Side-chain swaps in a nanobody modelled against an Actinomycetota glycosyl hydrolase

The starting design was a 125-residue nanobody (VHH) that sat with all three of its CDR loops against a strand and nearby loops of a glycosyl hydrolase from Actinomycetota. All structures and outcomes reported here were predicted by a structural model and, although plausible, were not checked by experiment.

Target sequence, possibly a single domain of the enzyme: MLAASPTSGTVLATTSAGLLMSQDEGTTWTSLAPPEVAVLAAWADEETIVTSSAAGRLATSSDAGQTWTLHPKSIGPAEALWAGRTSDGQLEIIASVNGRVISTTDAGRTTQTLVQ

Starting nanobody: QVQLVETGGGLVQAGGSLRLSCAASGRAFSTLDMAWFRQAPGTEREFVALISLTGSTNYADSVKGRFVISRDNDKNMAYLQMNSLKSEDTAIYYCGASTTYDPNPSSVRRPYDYWGQGTQVTVSS

The predicted pose of the binder on its target:
């Protein structure tokens, strides 16, 4: 799975070798070490990464993957993940989970169903 | 919100052993990096050991080879096994917890979000 930053050309890849980051449009790659194996990843901005494990536990980094927060509440097994910022600057995460589109601004503590 | 409670302190002769326990409640323990710090009278609080949420450990040079940090996520406990105790180990020992996971835990200056009240360890000669 590939996820490109909308603003920088930095790319994330979820692979069998782990979560990889390229800062040169795929030419070279470095390993990131999220606290659980990431099956989905997204940039919210140039420094902010969101990952989801297979079981739906979210992890976030605000330093481009150097350190992480593991959020305890699962959002369920997601098929797709998007991240961005609200106009107030809050981290917004949108996911498709079991045929529903959900959003959260508190890293999965609470969720709102947007579709279905 | 995490509450931390240390137990296991006491008086022990030099060369002896103690095991400190830190019981955690509130937030899912498996999402926390855990650490022990200590403070002797007239000194600043100093780092002793940490264990990350994935089990990676780091120790202060002064305790390497003598102290072992561990965790039990099923019991929400962190432990500090202290062996070959010296009088210099006399201090109040504090358990700390951080919601920030560091896969390369080399920095003793990272903020810890929660602290216990401490348990006294006294090593007599």
């Amino acid at each position: 799975m590939l996820a490109a930053s909308p603003t920088s050309g930095t790319v994330l890849a979820t692979t069998s070798a782990g979560l990889l980051m390229s800062q040169d449009e795929g030419t070279t790659w470095t390993s990131l070490a999220p606290p659980e194996v990431a099956v989905l990843a997204a940039w919210a901005d140039e420094e902010t990464i969101v990952t989801s494990s297979a079981a739906g536990r979210l992890a976030t980094s605000s330093d481009a993957g150097q350190t992480w927060t593991l959020h305890p509440k699962s959002i369920g097994p997601a098929e797709a993940l998007w991240a961005g910022r609200t106009s107030d600057g809050q981290l917004e995460i949108i996911a498709s989970v079991n045929g529903r589109v959900i959003s959260t601004t508190d890293a999965g503590r609470t969720t709102q169903t947007l579709v279905q | 919100q995490v509450q931390l409670v240390e137990t296991g302190g006491g008086l022990v002769q030099a060369g002896g052993s103690l095991r400190l326990s830190c019981a955690a409640s509130g937030r899912a323990f498996s999402t926390l990096d855990m650490a022990w710090f200590r403070q002797a009278p007239g000194t600043e609080r100093e780092f002793v050991a940490l264990i990350s949420l994935t089990g990676s450990t780091n120790y202060a040079d002064s305790v390497k080879g003598r102290f072992v940090i561990s965790r039990d996520n099923d019991k929400n406990m962190a432990y500090l096994q202290m062996n070959s105790l010296k009088s210099e180990d006399t201090a109040i020992y504090y358990c700390g917890a951080s919601t920030t996971y560091d896969p390369n835990p080399s920095s003793v200056r990272r903020p810890y979000d929660y602290w216990g009240q401490g348990t006294q360890v006294t090593v007599s000669s």

Residues were numbered sequentially along each chain, without an antibody scheme. In CDR1, Arg27 formed a hydrogen bond to the backbone of target Leu70, Ala28 rested on target Pro72, and Thr31 lay against both. Leu53 of CDR2 bridged target Pro35 and Leu70. In CDR3, Tyr101 lay against target Pro35 and Trp68 and shared a backbone-to-backbone hydrogen bond with the latter. Its neighbours Thr100 and Asp102 contacted target Thr67, and Pro103 met target Ala33.

The first mutant combined Ser30Thr and Thr31Gly in CDR1 with Pro103Val in CDR3, and was far inferior to the starting design by the score. Ser30 had only grazed target Arg57 and Leu70, whereas Thr31 and Pro103 had made firmer contacts. The mutant could not be placed reliably on the target. Glycine removed a contacting side chain and valine replaced a rigid ring, so both loops may have loosened, but no single swap could be blamed.

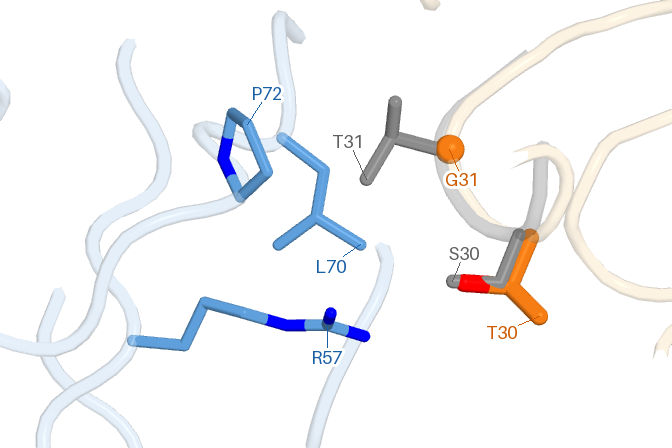
Thr31Gly and Ser30Thr laid onto the starting pose, with old side chains in gray, new ones in orange, and target Arg57, Leu70 and Pro72 in blue. Here and below, any dashes link polar atoms that lie close in one sampled model; the text goes by what most predictions agree on, which may be fewer bonds.

Thr54Pro, in CDR2, was predicted to be severely damaging. The threonine had made only a glancing contact with target Pro35, yet the proline mutant had no dependable binding position. Proline restricts the backbone and lacks an amide hydrogen, so a distorted loop seemed a likelier cause than the loss of that contact.

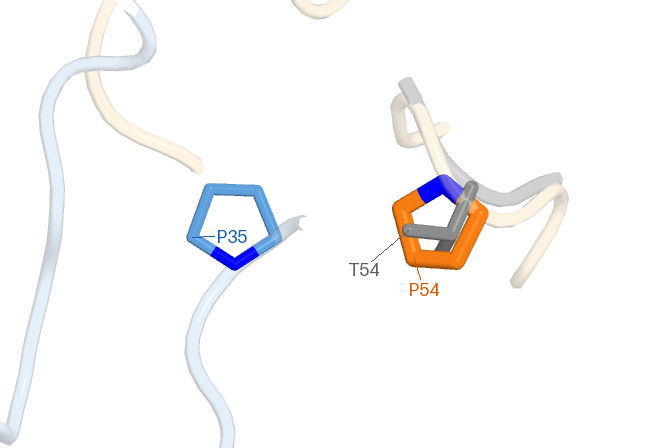
Thr54Pro superimposed on the starting pose beside target Pro35.

With Tyr101Leu in CDR3, the modelled interaction became much weaker, and no convincing complex emerged. Leucine is hydrophobic, but its shorter, branched side chain probably could not reproduce the fit of tyrosine against target Pro35 and Trp68.

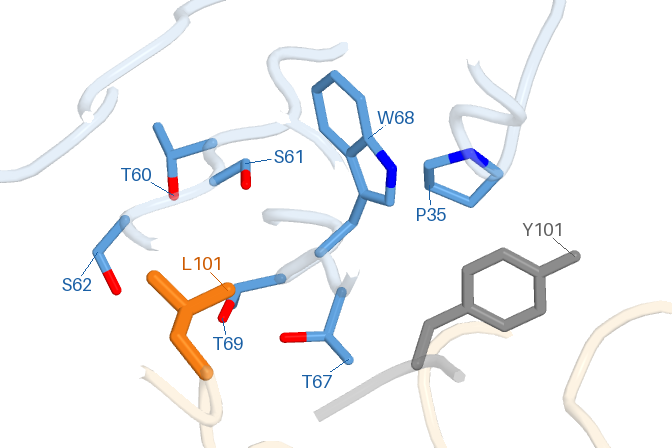
Tyr101Leu laid onto the starting pose, with target residues including Pro35, Thr67, Trp68 and Thr69.

A mutant carrying Ser30Glu and Met34Ile in CDR1 and Leu53Met in CDR2 was superior to the starting design by the score. Where serine had scarcely reached the target, the longer, negatively charged Glu30 formed a salt bridge with target Arg57. Met53 kept the hydrophobic contacts with target Pro35 and Leu70, and binder position 34 had no consistent contact before or after. Binder Arg27 also gained a contact with target Pro72. The salt bridge was a plausible source of the gain, although the swaps were not tested separately. All three were carried forward in what became the current lead.

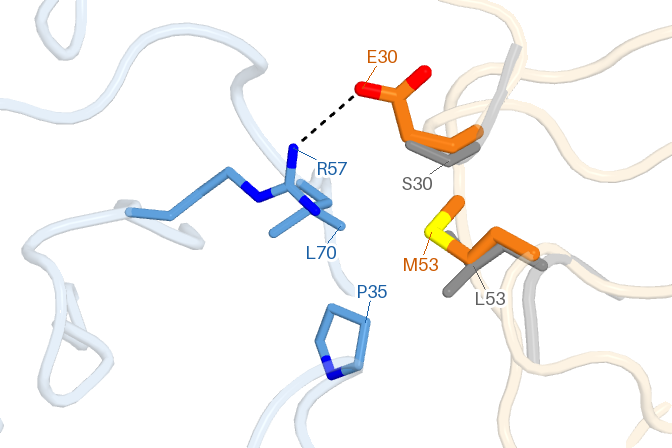
Leu53Met and Ser30Glu with target Pro35, Arg57 and Leu70.

Met53Thr made the modelled interaction much weaker than that of the current lead. Methionine, like leucine before it, had spanned target Pro35 and Leu70, but with threonine the nanobody's placement became uncertain. The shorter, more polar side chain was probably a poor cover for this nonpolar patch.

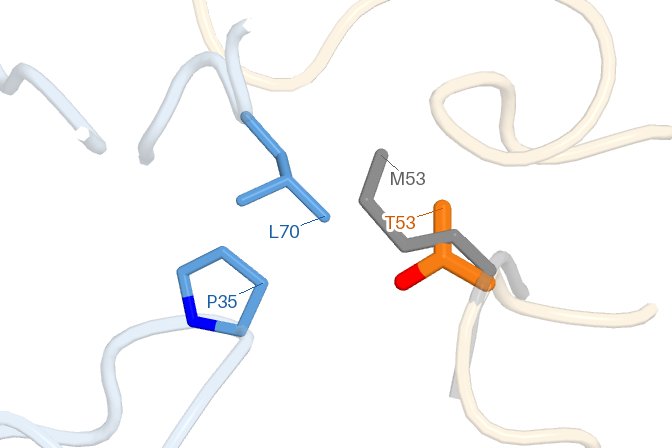
Met53Thr overlaid on the current lead's pose near target Pro35 and Leu70.

The CDR3 swap Asp102Gln was predicted to be tolerated, leaving the score about level. Glutamine contacted target Thr67 as aspartate had, and binder Pro103 picked up a contact with target Trp68. A negative charge therefore appeared unnecessary at position 102. The swap brought no clear benefit and was not kept.

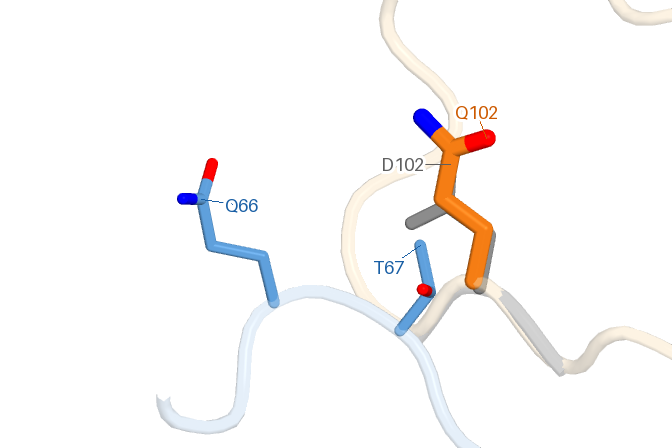
Asp102Gln beside target Gln66 and Thr67.

Tyr101Phe was far inferior to the current lead by the score. Phenylalanine preserved the contacts with target Pro35 and Trp68 as well as the backbone hydrogen bond, while binder Arg27 lost its contact with target Pro72. These contacts did not readily explain so large a drop. The tyrosine hydroxyl, the only chemical difference, appeared to matter, but its role was unclear.

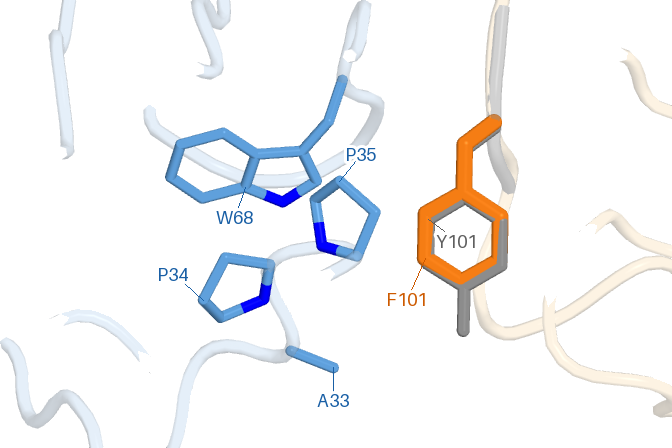
Tyr101Phe with target Ala33, Pro34, Pro35 and Trp68.

Ser52Ala, in CDR2, was predicted to be advantageous. Neither residue touched the target consistently, so the contacts offered no explanation. An indirect effect on the loop that presents the neighbouring Met53 was one possibility. Ala52 was retained in the current lead.

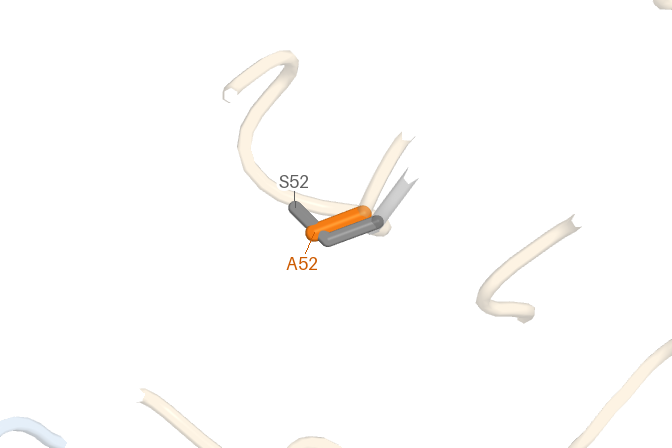
Ser52Ala, with no target residue near enough to be drawn.

After the CDR1 swap Arg27Val, the modelled interaction grew stronger. Arginine had hydrogen-bonded to the backbone of target Leu70 and leaned on target Pro72, whereas valine made no lasting contact with the target. The gain thus came despite lost contacts, perhaps because a compact side chain suited the loop better than a long, flexible, charged one. This mutant became the current lead.

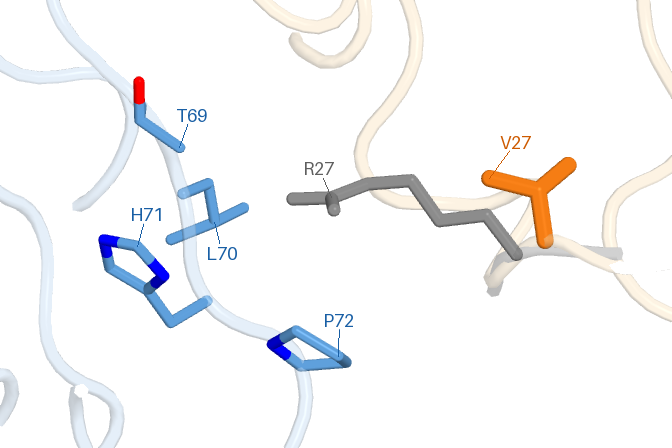
Arg27Val alongside target Thr69, Leu70, His71 and Pro72.

Tyr101Asn was predicted to be highly damaging. In the current lead, the tyrosine lay against target Pro34 as well as Pro35 and Trp68, and still made its backbone hydrogen bond. The asparagine mutant gave no trustworthy bound arrangement. A small polar amide was presumably no substitute for a broad aromatic face against these rings.

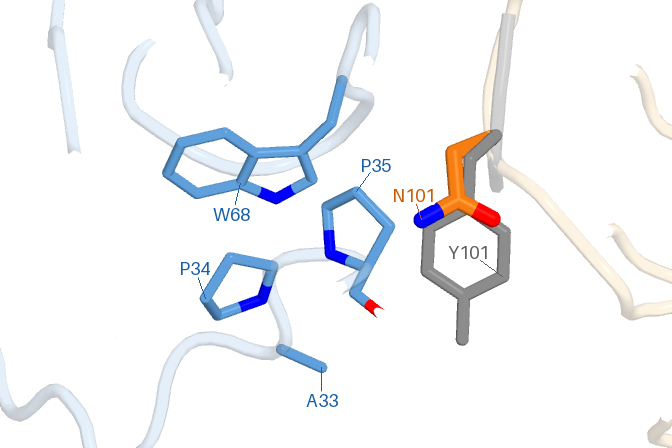
Tyr101Asn laid onto the current lead's pose, with target Ala33, Pro34, Pro35 and Trp68.

Together, Ala28Tyr and Thr31Phe in CDR1 and Thr54Ile in CDR2 greatly weakened the modelled interaction. Ala28 had contacted target Pro72, Thr31 had contacted target Leu70 and Pro72, and Thr54 by then rested on target Pro35. The mutant's position was too uncertain for new contacts to be assigned. Two aromatic rings in place of small residues may have crowded CDR1 against the target, though their effect could not be separated from that of Thr54Ile.

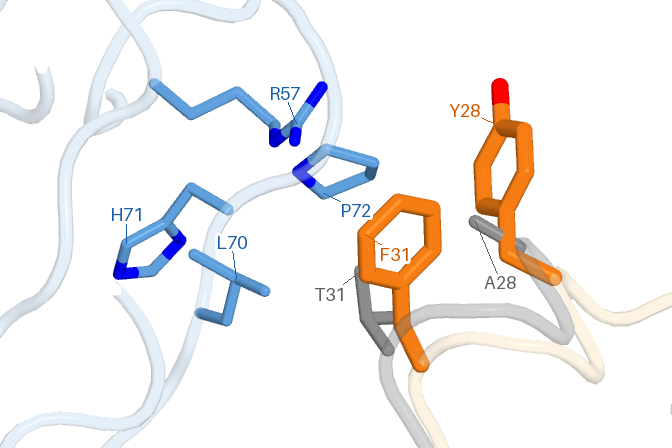
Thr31Phe and Ala28Tyr with target Arg57, Leu70, His71 and Pro72.

The single swap Thr31Ser was inferior to the current lead by the score. Serine stayed against target Leu70 and added a hydrogen bond to its backbone, but no longer contacted target Pro72, which binder Glu30 now touched. The methyl group of threonine seemed to be worth more on this nonpolar surface than the new contacts, and Thr31 was kept.

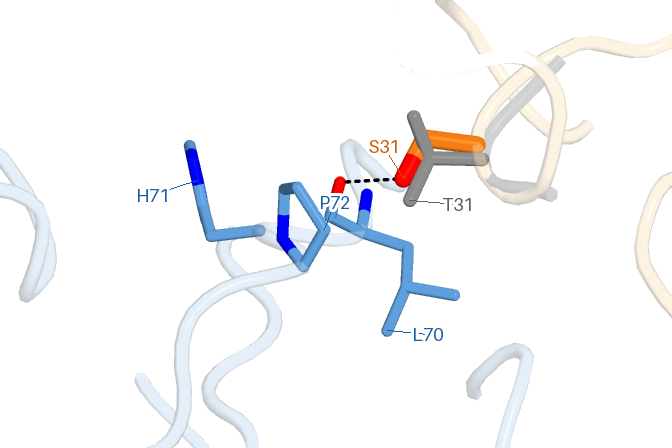
Thr31Ser beside target Leu70, His71 and Pro72.

Combining Ala28Trp in CDR1 with Tyr101Ser and Asp102Ser in CDR3 was predicted to be very damaging, and the model found no clear way to seat the mutant. The swaps put a bulky residue where alanine had met target Pro72, removed the ring that had covered target Pro34, Pro35 and Trp68, and shortened a side chain next to target Thr67. Earlier single swaps made the loss of Tyr101 a likely contributor, but this mutant did not isolate it.

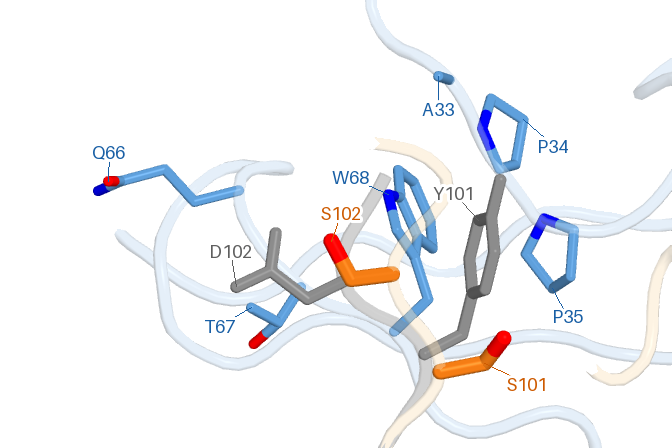
Tyr101Ser and Asp102Ser overlaid on the current lead's pose, with target Ala33 to Pro35 and Gln66 to Trp68.

A mutant with three CDR3 swaps, Thr99Gly, Asp102Glu and Pro103Ile, was far inferior by the score. Thr99 had only brushed target Trp68 and Thr69, while Asp102 and Pro103 had met target Thr67 and Ala33, respectively. No reliable complex was obtained. Adding a glycine and removing a proline could have made the loop around Tyr101 too mobile, although the share of each swap was unknown.

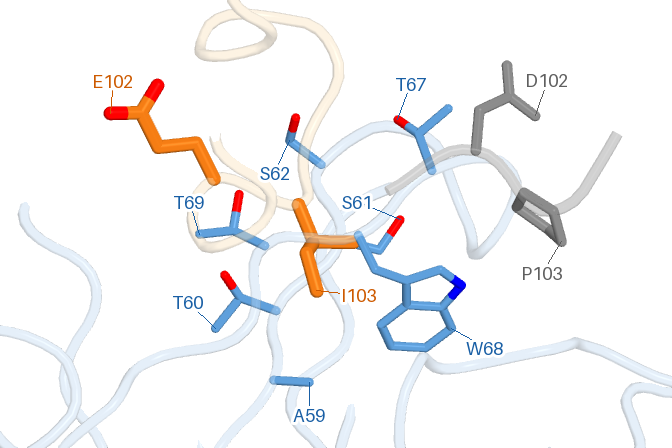
Pro103Ile and Asp102Glu laid onto the current lead's pose, with target Ala59 to Ser62 and Thr67 to Thr69.

Tyr101Met left the modelled interaction much weaker, with no well-defined position on the target. Methionine is long and nonpolar, but its flexible chain apparently could not replace tyrosine against target Pro34, Pro35 and Trp68. As with leucine and phenylalanine, hydrophobicity alone did not seem to be enough.

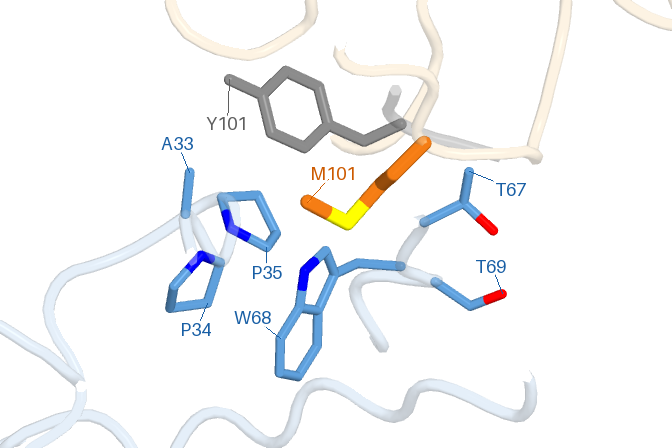
Tyr101Met superimposed on the current lead's pose, with target Ala33 to Pro35 and Thr67 to Thr69.

On its own, Pro103Ile was predicted to be severely damaging. Proline had rested on target Ala33, and the isoleucine mutant could not be positioned with any certainty. Because isoleucine also offers a nonpolar surface, the result suggested that proline mattered for its compact shape or its restraint on the CDR3 backbone. This swap alone could have accounted for the decline of the earlier triple mutant that contained it.

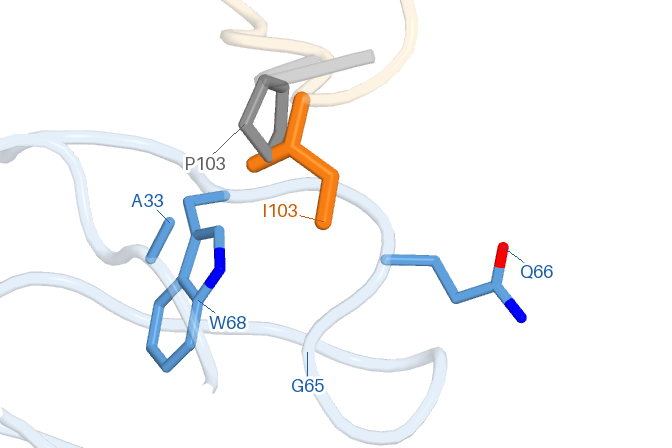
Pro103Ile with target Ala33, Gly65, Gln66 and Trp68.

Glu30Tyr, Thr54Phe and Tyr101Leu, one swap in each CDR, gave a mutant far inferior to the current lead by the score. It lacked the charge that had paired with target Arg57, carried a large ring where threonine had met target Pro35, and had no credible bound structure. Tyr101Leu had already been very damaging in the starting design, so little could be inferred about the other two swaps.

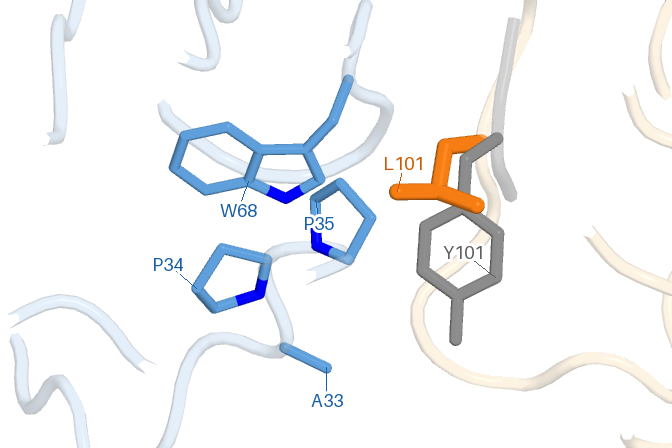
Tyr101Leu laid onto the current lead's pose, with target Ala33, Pro34, Pro35 and Trp68.

The best design overall carried Arg27Val, Ser30Glu, Met34Ile, Ser52Ala and Leu53Met. It was far superior to the starting design by the score, and its interface was predicted with confidence.

Final nanobody: QVQLVETGGGLVQAGGSLRLSCAASGVAFETLDIAWFRQAPGTEREFVALIAMTGSTNYADSVKGRFVISRDNDKNMAYLQMNSLKSEDTAIYYCGASTTYDPNPSSVRRPYDYWGQGTQVTVSS

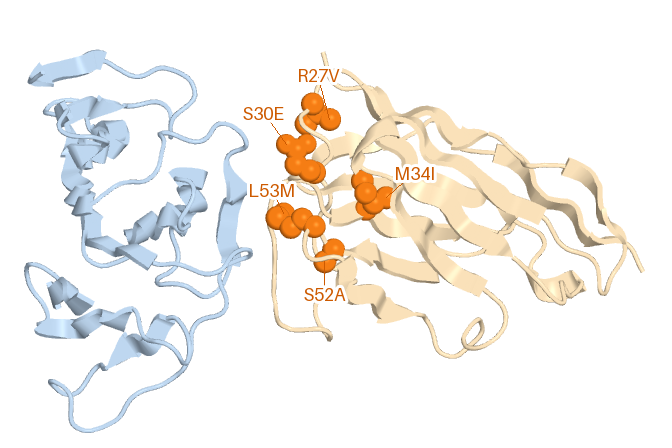
The whole final complex, with the target in pale blue, the nanobody in pale orange, and side chains that differ from the start as orange spheres.

Taken together, the predictions favored a binder that covered the target's nonpolar surface at Ala33 to Pro35, Trp68, Leu70 and Pro72. In CDR3, this meant tyrosine at position 101, lying against two prolines and the tryptophan with its backbone bonded to the target strand, and proline at 103. Thr100 and either aspartate or glutamine at 102 met target Thr67. In CDR2, a sizeable hydrophobic residue at 53, methionine or leucine, bridged target Pro35 and Leu70, with threonine beside it at 54. In CDR1, the preferred arrangement had Ala28 and Thr31 against the Leu70 to Pro72 stretch and glutamate at 30 opposite target Arg57, although positions 28 and 30 were changed only in combinations. Valine at 27 and alanine at 52 were favored without steady contacts of their own. The predictions argued against replacing Tyr101, even with phenylalanine, and against isoleucine at 103, threonine at 53, proline at 54 and serine at 31. Less certainly, they also disfavored bulky aromatic residues at 28, 31 and 54.